The starting design was a 67-residue helical minibinder that lay against its target, a DUF4304 domain-containing protein from Chryseolinea, mainly through its first and third helices. None of the binders described here was made or assayed; their structures and binding effects are all predictions.

Target sequence: MFSIEAKEALIENLAPFLEAYGFKYREEPPGLCFWKARDGDSIDFFFQVLSGGDYLISPFHISISKVEEVLHSLFQKFEISAKPITVSYQLGETMMAMHQLRKEGAPIPAVMEKFKSSFKAQMYQRCLDLLDIDEVYNVLGDYYKPKEKGITMGGSGIPRRLRFLTICMLCNDLENFDVTLRKFNEDPRAYESSPENHKELFEEGIKLIRRIKVG

Starting binder: MEKLFDASWEVMQIIDEATPEEIEKLIKKYLDTKEEQKFALRIIIARYRHLGSEKDIKMLEDIIKKI

Computed backbone of the complex, before any changes:
């Protein structure tokens, strides 16, 4: 169960504001998806509406078509989940401040003013920055030690490893591709929790990624 | 409060390779209250619901039930 009143308050308070930034919205039970597309790339995020008039906000999801196009047919073949998210971003300080306001009983419009302020001051520009594959690589170019808190590779398991390796090749960093691939081969943990055919997925993915033309 | 979002971010870094027990231990290392622990896991669930990863959602929901 979820609150119709909370959903309506979110739409009334956020939709006009985000529309000025080029976002549309749609209902995706149990919540609302706000999304913006540009030249095949996209930024979206999701408000999950909870029972009792509460809600959660997903990280911003950034899809870079250059990356996702490389892997699309492969992921379809192996029945990997549908949404092509390259990188996720959240600003923890803002999300925590909003959560605290709700705990203190602040009405939804007041909580949404905190979101709008941070969105305008910081979050929107950071989402735009992350549409640039070179900036994504700058932040996430060490798979095991990302440089910026709140930014993560999209997906999980083997698909996530393949996305990272795709970014290495698209950014023309064959050395880091090889180093990271060796580290992945030495770290079997993603296979231990994965379907059996994900070894084949990885092997086919590596062959596909190696065919990316440099230059 | 920094610990809350740090914990959720660190879980997302290891979720591919971690057992449910390792995830629970990590959450409890950073967060003292059940409310905080559940909230951090729900942030991650919101990410995976949008991705459509039912397996990861199920695992995280099972951890929440234990807490």
């Amino acid at each position: 169960m979820f609150s119709i009143e909370a959903k309506e308050a979110l739409i009334e308070n956020l939709a006009p504001f985000l529309e000025a930034y080029g976002f549309k919205y749609r209902e995706e039970p149990p919540g609302l998806c706000f999304w913006k597309a540009r030249d095949g790339d996209s930024i979206d995020f999701f408000f999950q509406v909870l029972s009792g008039g509460d809600y959660l906000i997903s990280p911003f999801h950034i899809s870079i078509s250059k990356v996702e196009e490389v892997l699309h047919s492969l992921f379809q073949k192996f029945e990997i989940s549908a949404k092509p998210i390259t990188v996720s971003y959240q600003l923890g300080e803002t999300m925590m401040a909003m959560h605290q306001l709700r705990k203190e009983g602040a009405p939804i419009p007041a909580v949404m003013e905190k979101f709008k302020s941070s969105f305008k001051a910081q979050m929107y520009q950071r989402c735009l920055d992350l549409l640039d594959i070179d900036e994504v690589y700058n932040v996430l170019g060490d798979y095991y030690k990302p440089k910026e808190k709140g930014i993560t590779m999209g997906g999980s398991g083997i698909p996530r490893r393949l996305r990272f390796l795709t970014i290495c090749m698209l950014c023309n960093d064959l050395e880091n591709f090889d180093v990271t691939l060796r580290k992945f081969n030495e770290d079997p943990r993603a296979y231990e929790s994965s379907p059996e055919n994900h070894k084949e997925l990885f092997e086919e993915g590596i062959k596909l990624i190696r065919r990316i033309k440099v230059g | 409060m920094e610990k809350l979002f740090d914990a959720s971010w660190e879980v997302m870094q290891i979720i591919d390779e971690a057992t449910p027990e390792e995830i629970e231990k990590l959450i409890k290392k950073y967060l003292d209250t059940k409310e905080e622990q559940k909230f951090a896991l729900r942030i991650i669930i919101a990410r995976y619901r949008h991705l459509g990863s039912e397996k990861d959602i199920k695992m995280l929901e099972d951890i929440i039930k234990k807490i």

On binder helix 1, Leu4 and Phe5 met a methionine-rich patch around target Met95 and Met96, while Asp6, Asp16 and Glu17 formed salt bridges with target Lys149, Arg160 and Arg161, respectively. Helix 3 stretched from Phe39, beside target Leu56, to His50 and Leu51, beside target Phe46 and Ile85. Helix 4 added hydrogen bonds to target Ser156 and Ser193. Every change was made in the binder, and each mutant was compared with its parent sequence, the best design up to that point.

The first mutant changed Gln13 to Met and Gly52 to Arg. Gln13 had grazed target Pro146, Ile151, Thr152 and Arg160, and Gly52 had just reached target Ser81. Computed binding went down, and the mutant could not be placed reliably on the target. Glycine allows backbone angles that other residues resist, so replacing it may have strained the loop after helix 3, although either change could have been responsible.

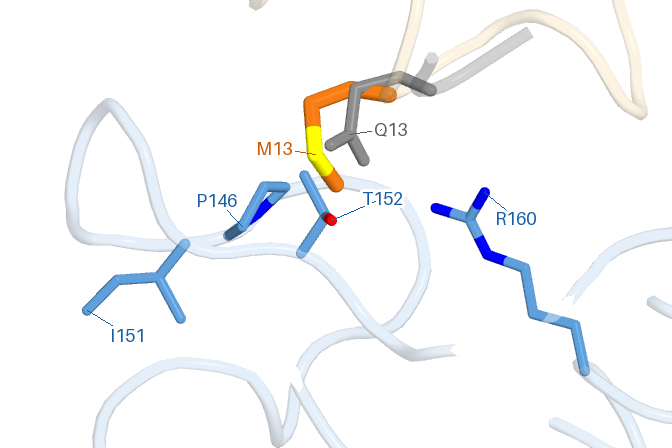
Gln13 to Met near target Pro146, Ile151, Thr152 and Arg160, with the old side chain gray, the new one orange and target residues blue. The close-ups each come from a single predicted structure, whose polar contacts are dashed; a bond that most other predictions lack is treated as absent in the text.

Next came Phe5 to Lys with Ser53 to Arg. Phe5 had rested on target Gln90, Gly92, Met95 and Met96, whereas the loop residue Ser53 only brushed target Ser156. The pair was predicted to be harmful, and no dependable binding mode emerged. A charged amine was probably a poor substitute for an aromatic ring against methionines.

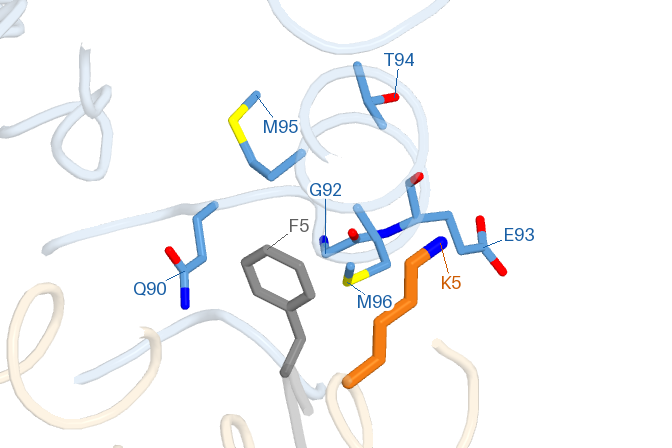
Phe5 to Lys, overlaid on the parent's pose, near target Gln90, Met95 and Met96.

The third mutant combined Gln13 to Met, Phe39 to Tyr and His50 to Phe. Gln13 was only loosely engaged, Phe39 had touched target Leu56 and His99, and His50 had sat among target Cys33, Phe46, His61 and Lys83, hydrogen bonding to the lysine. The set was predicted to be neutral and was not kept. Met13 leaned on target Pro146, Tyr39 hydrogen bonded to target Arg102, and Phe50 retained most of the histidine's packing without its hydrogen bond. Gains and losses may have cancelled.

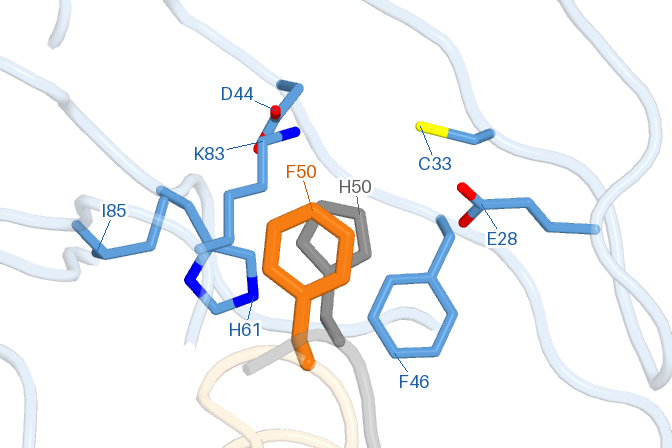
His50 to Phe among target Cys33, Phe46, His61 and Lys83.

Gln13 to Asn, Glu17 to Asn and Arg49 to Gln followed. One turn beyond the lightly engaged Gln13, Glu17 had paired with target Arg161 while lying near the like-charged target Asp187. Arg49 had contacted target Pro30 and Gln48. Computed binding stayed about level, so the parent sequence remained. Asn17 hydrogen bonded to the backbone of target Ala190, Gln49 kept a hydrogen bond to target Gln48, and Asp16 switched its salt bridge from target Arg160 to Arg161, perhaps covering for the missing glutamate.

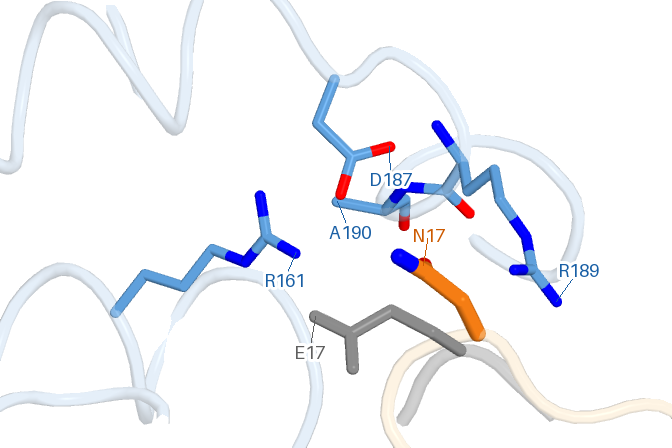
Glu17 to Asn near target Arg161, Asp187, Arg189 and Ala190.

Another mutant carried Asp16 to Leu, Ala46 to Gly and Asp56 to Ile. Asp16 had engaged target Arg160 and the backbone of target Gly157, Ala46 had touched target Ser58, and Asp56 had hydrogen bonded to target Ser156. The combination was computed to be unfavorable, with no trustworthy pose. Hydrocarbon side chains cannot make the aspartates' polar bonds, and glycine tends to loosen a helix, so several causes were plausible.

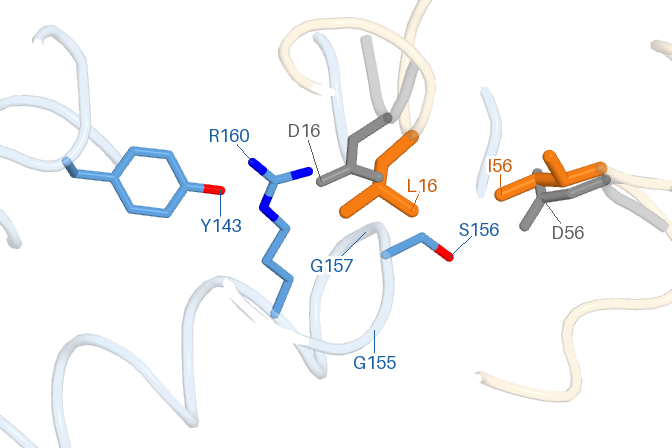
Asp16 to Leu and Asp56 to Ile, overlaid on the parent's pose, near target Ser156, Gly157 and Arg160.

Phe5 to Lys then reappeared, alongside Phe39 to Tyr and Leu51 to Val. The old residues had covered the target's methionine patch, its Leu56 and His99, and its Ile85, respectively. This mutant was predicted to be deleterious, and its placement was uncertain. Since Tyr39 had featured in a neutral mutant, suspicion fell again on Lys5, though the shorter Val51 could have contributed.

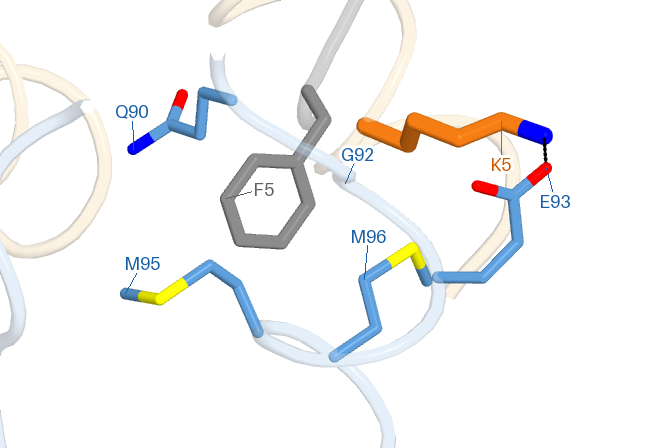
Phe5 to Lys beside target Gln90, Gly92, Met95 and Met96.

The seventh mutant paired Trp9 to Tyr with Leu51 to Gln. Trp9, on helix 1, had lain over target Pro146, Lys149 and Gly150 and hydrogen bonded to the backbone of target Ile151. Leu51 had touched only target Ile85. Computed binding went up, and this became the parent sequence. Tyr9 settled against target Lys149, Gly150 and Thr152. Gln51 preserved the leucine's contact and added hydrogen bonds to target Ser88 and the backbone of target Gly155. Its amide plausibly satisfied polar groups that leucine could not, but the two changes were never separated.

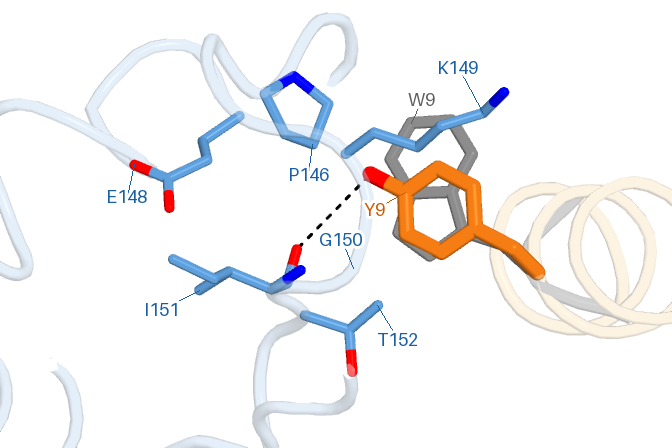
Trp9 to Tyr against target Pro146, Lys149, Gly150 and Thr152.

On this background came Ile15 to His, Glu35 to Tyr and Ile43 to Met. Ile15 had skimmed target Ser156, while on helix 3 Glu35 had formed a salt bridge with target Arg102 and Ile43 had met target Leu56. The trio was predicted to be very harmful and yielded no credible complex. Losing a charge pair while replacing two branched hydrophobic residues may have disturbed both the interface and the binder's own packing.

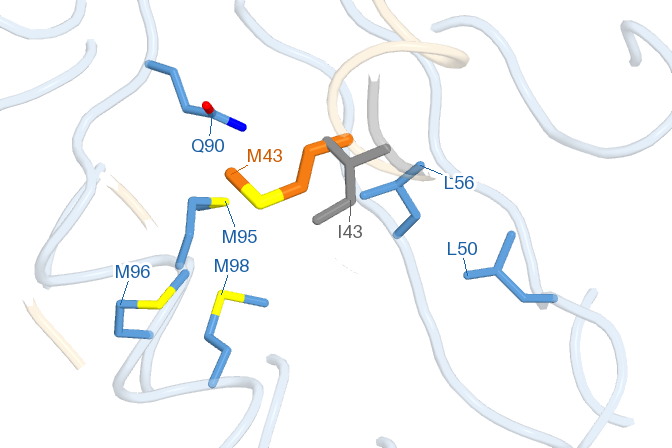
Ile43 to Met near target Leu56, Met95 and Met98.

Asp16 to Ala, Phe39 to Trp and Asp56 to Ser were tried together. The aspartates had hydrogen bonded to the target loop at Ser156 and Gly157, and in this parent Phe39 lay against target Asp54 and Arg102. Computed binding fell sharply, leaving no reliable contacts to inspect. Removal of the Asp16 carboxylate was one likely cause, and the bulk of tryptophan another.

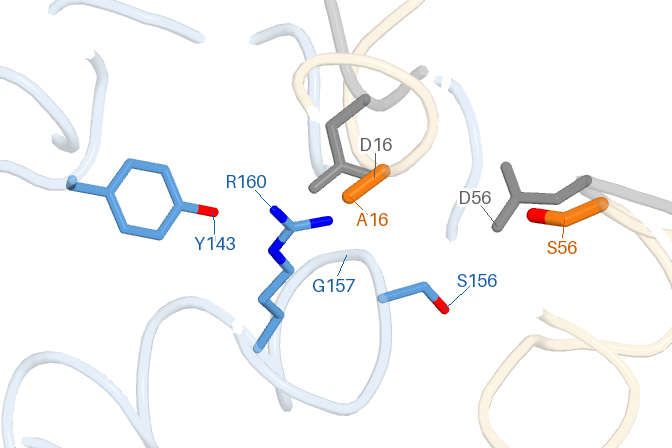
Asp16 to Ala and Asp56 to Ser near target Tyr143, Ser156, Gly157 and Arg160.

The tenth mutant made Asp16 to Glu and His50 to Phe. Asp16 had contacted target Ser156, Gly157 and Arg160, and His50 had met target Phe46 and the backbone of target Lys83. The result was computed to be strongly unfavorable, without a well-defined pose. Phe50 had been tolerated in an earlier combination, which pointed toward Glu16. Glutamate keeps the charge but adds a methylene, so the site seemed to demand a particular reach as well.

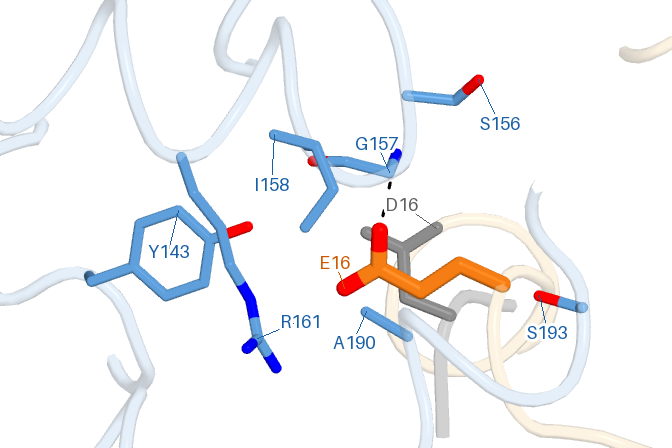
Asp16 to Glu near target Ser156, Gly157 and Arg161.

Phe5 to Arg was then combined with Ala18 to Trp and Ile43 to Trp. Phe5 now nestled among target Leu91, Gly92, Met95, Lys149 and Gly150, the loop residue Ala18 had no lasting partner, and Ile43 touched target Leu56. Computed binding went down, and the binder's position was unresolved. This agreed with a dislike of positive charge at position 5, although two added tryptophans could also have caused crowding.

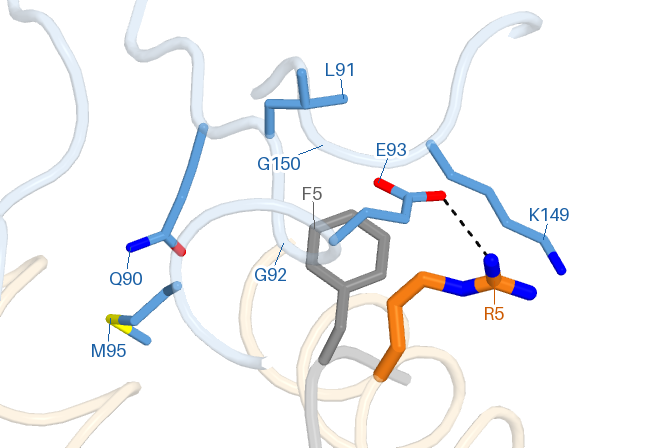
Phe5 to Arg among target Leu91, Gly92, Met95 and Lys149.

The next pair was Leu4 to Gly and Asp16 to Gln. Leu4 had leaned on target Met95, and Asp16 had bonded to target Gly157 and Arg160. These changes were predicted to be highly deleterious, and no convincing arrangement was found. Glycine presumably gave up hydrophobic packing, while glutamine was both longer than aspartate and uncharged.

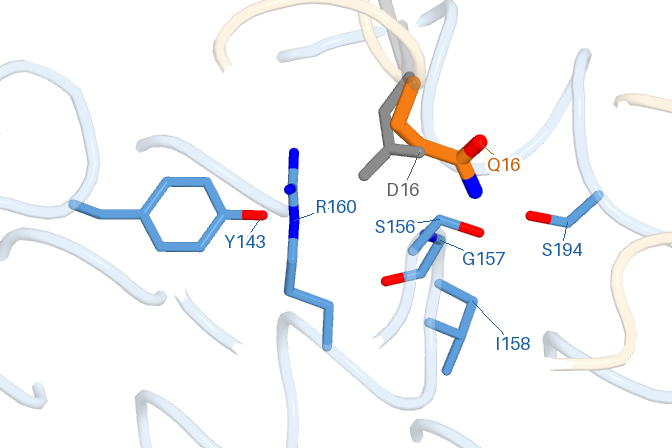
Asp16 to Gln, overlaid on the parent's pose, near target Ser156, Gly157 and Arg160.

Glu22 to Gln came with Tyr48 to Lys. Glu22, on helix 2, had made no consistent contact with the target, and Tyr48, on helix 3, had rested against target Ser156. Computed binding dropped steeply, and the complex could not be modelled with confidence. Such sparse contacts did not explain so large a loss; the tyrosine may also have supported the binder's fold.

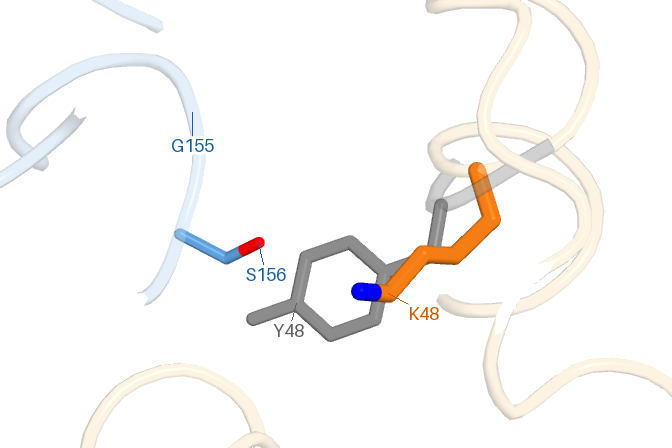
Tyr48 to Lys beside target Gly155 and Ser156.

The fourteenth mutant introduced Asp16 to Phe and Phe39 to Leu. The aspartate had held target Gly157 and Arg160, and the phenylalanine had adjoined target Asp54 and Arg102. The pair was computed to be very unfavorable, again with no secure placement. A large nonpolar ring probably fitted badly where a small carboxylate had met backbone, though Leu39 may have added to the cost.

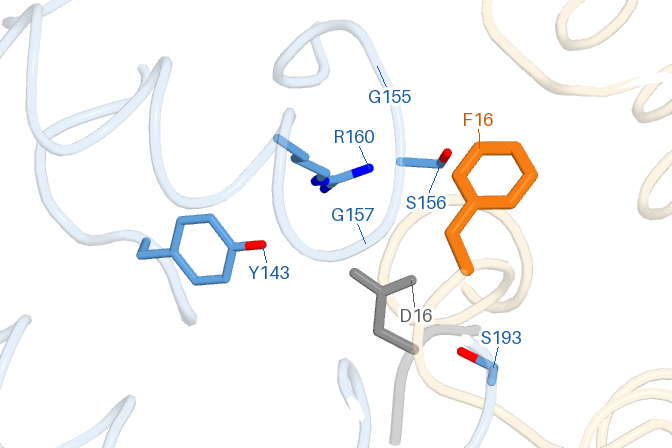
Asp16 to Phe near target Tyr143, Ser156, Gly157 and Arg160.

Ser8 to Val and Arg47 to Ile came next. Ser8, on helix 1, had scarcely reached target Met95, while Arg47, on helix 3, had lain on target Pro59 and hydrogen bonded to target Ser88. The mutant was predicted to be highly beneficial and became the parent sequence, with Tyr9 and Gln51 retained. Val8 now packed against the methionine, and Ile47 kept the proline contact without the hydrogen bond. Elsewhere, Gln13 gained hydrogen bonds with target Tyr143 and Arg160, and Glu17 met target Tyr144. Both changes put compact hydrophobic groups against nonpolar side chains, a likely source of the gain, though their separate shares were unknown.

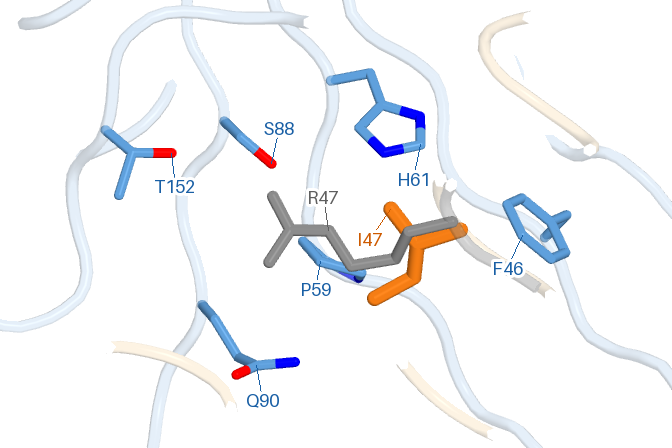
Arg47 to Ile near target Phe46, Pro59, His61 and Ser88.

At the binder's amino terminus, Met1 to Glu was joined by Leu4 to Glu. Met1 had covered target Met96 and His99, and Leu4 had touched target Met95. Computed binding declined. Glu1 made only glancing contact, Glu4 shifted to target Met96, and Phe5 moved toward that methionine while losing target Gln90, Leu91 and Gly92. Two carboxylates apparently suited this greasy patch poorly and unsettled the neighboring ring.

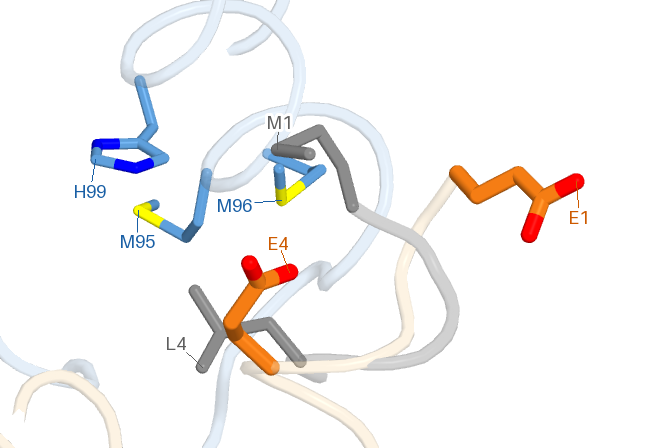
Met1 to Glu and Leu4 to Glu near target Met95, Met96 and His99.

Another mutant changed Glu22 to Asp and Tyr48 to Gly. In this parent Glu22 brushed target Arg189, and Tyr48 still lay on target Ser156. The changes were predicted to be severely harmful. Asp22 gained a salt bridge with the arginine, but Gly48 made no stable contact, and Glu17 and Lys55 lost packing against target Tyr144 and Gly157, respectively. Replacing a large ring with glycine may have destabilized helix 3 by more than a new charge pair could repay.

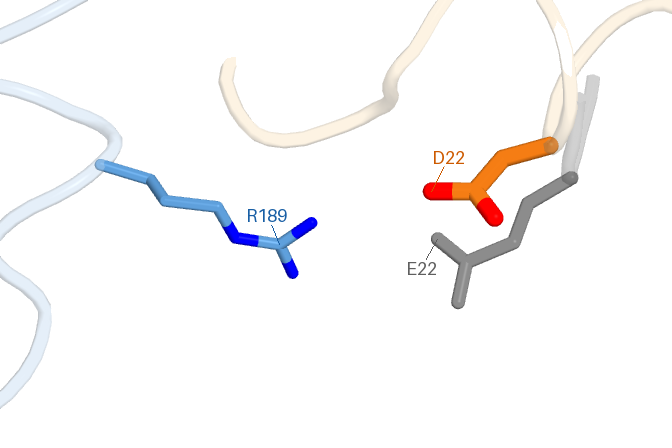
Glu22 to Asp beside target Arg189.

Met1 to Ser, His50 to Leu and Asp56 to Pro were made together. Met1 had touched target Met96 and His99, His50 had packed against target Phe46 and hydrogen bonded to target Glu28 and Lys83, and Asp56 had bonded to target Ser156. The set was predicted to be helpful and was kept. Ser1 still reached target Met96, Leu50 fitted against target Phe46, Gln48 and His61, and Pro56 rested on target Ser156. Gly52 and Ser53 gained hydrogen bonds to target Ser81 and Ser156, respectively, while Tyr48 lost its contact. Leucine may have suited the aromatic surface, and proline may have stiffened the beginning of helix 4, but no change was examined alone.

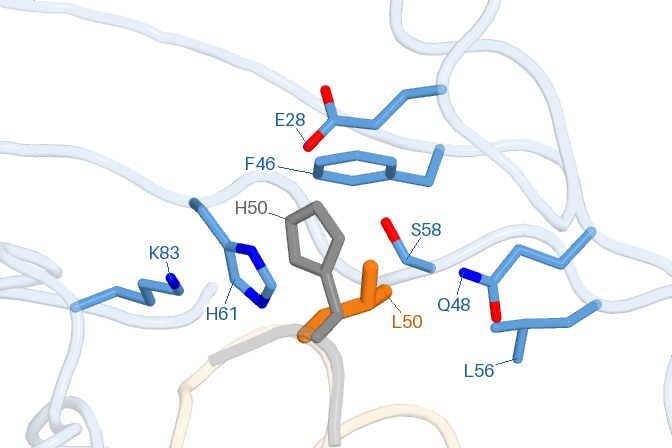
His50 to Leu among target Phe46, Gln48, His61 and Lys83.

That mutant was the best design overall, with a confidently modelled interface and predicted binding far above that of the start. It carried Ser1, Val8, Tyr9, Ile47, Leu50, Gln51 and Pro56.

Final binder: SEKLFDAVYEVMQIIDEATPEEIEKLIKKYLDTKEEQKFALRIIIAIYRLQGSEKPIKMLEDIIKKI

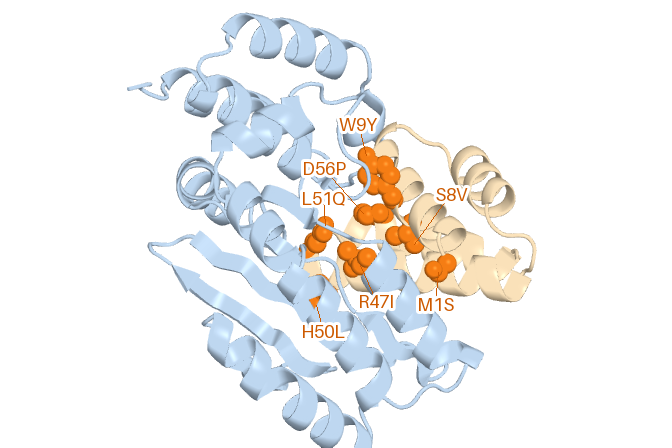
The whole final complex, with the target pale blue, the binder pale orange and side chains that differ from the start as orange spheres.

Against this target, the predictions favored a first helix with a hydrophobic beginning and an acidic end. Binder Leu4, Phe5 and Val8 gathered around target Met95, an aromatic residue at position 9 covered target Lys149 and Gly150, and Asp6 and Glu17 paired with basic target residues. Asp16 looked especially worth preserving, probably for its hydrogen bond to the backbone of target Gly157, which outlasted its salt bridge. Every mutant replacing it lost computed binding, even with glutamate, although each carried other changes.

On helix 3, the predictions favored aliphatic side chains at positions 47 and 50, facing target Pro59 and Phe46, and an amide at 51 that could both pack and hydrogen bond. Proline was accommodated at 56, so an acid there was dispensable. They disfavored mutants that put charge against the target's methionine patch, introduced glycine into the helices, or replaced Tyr48 and Glu22 together, a pair whose importance may have lain within the binder itself.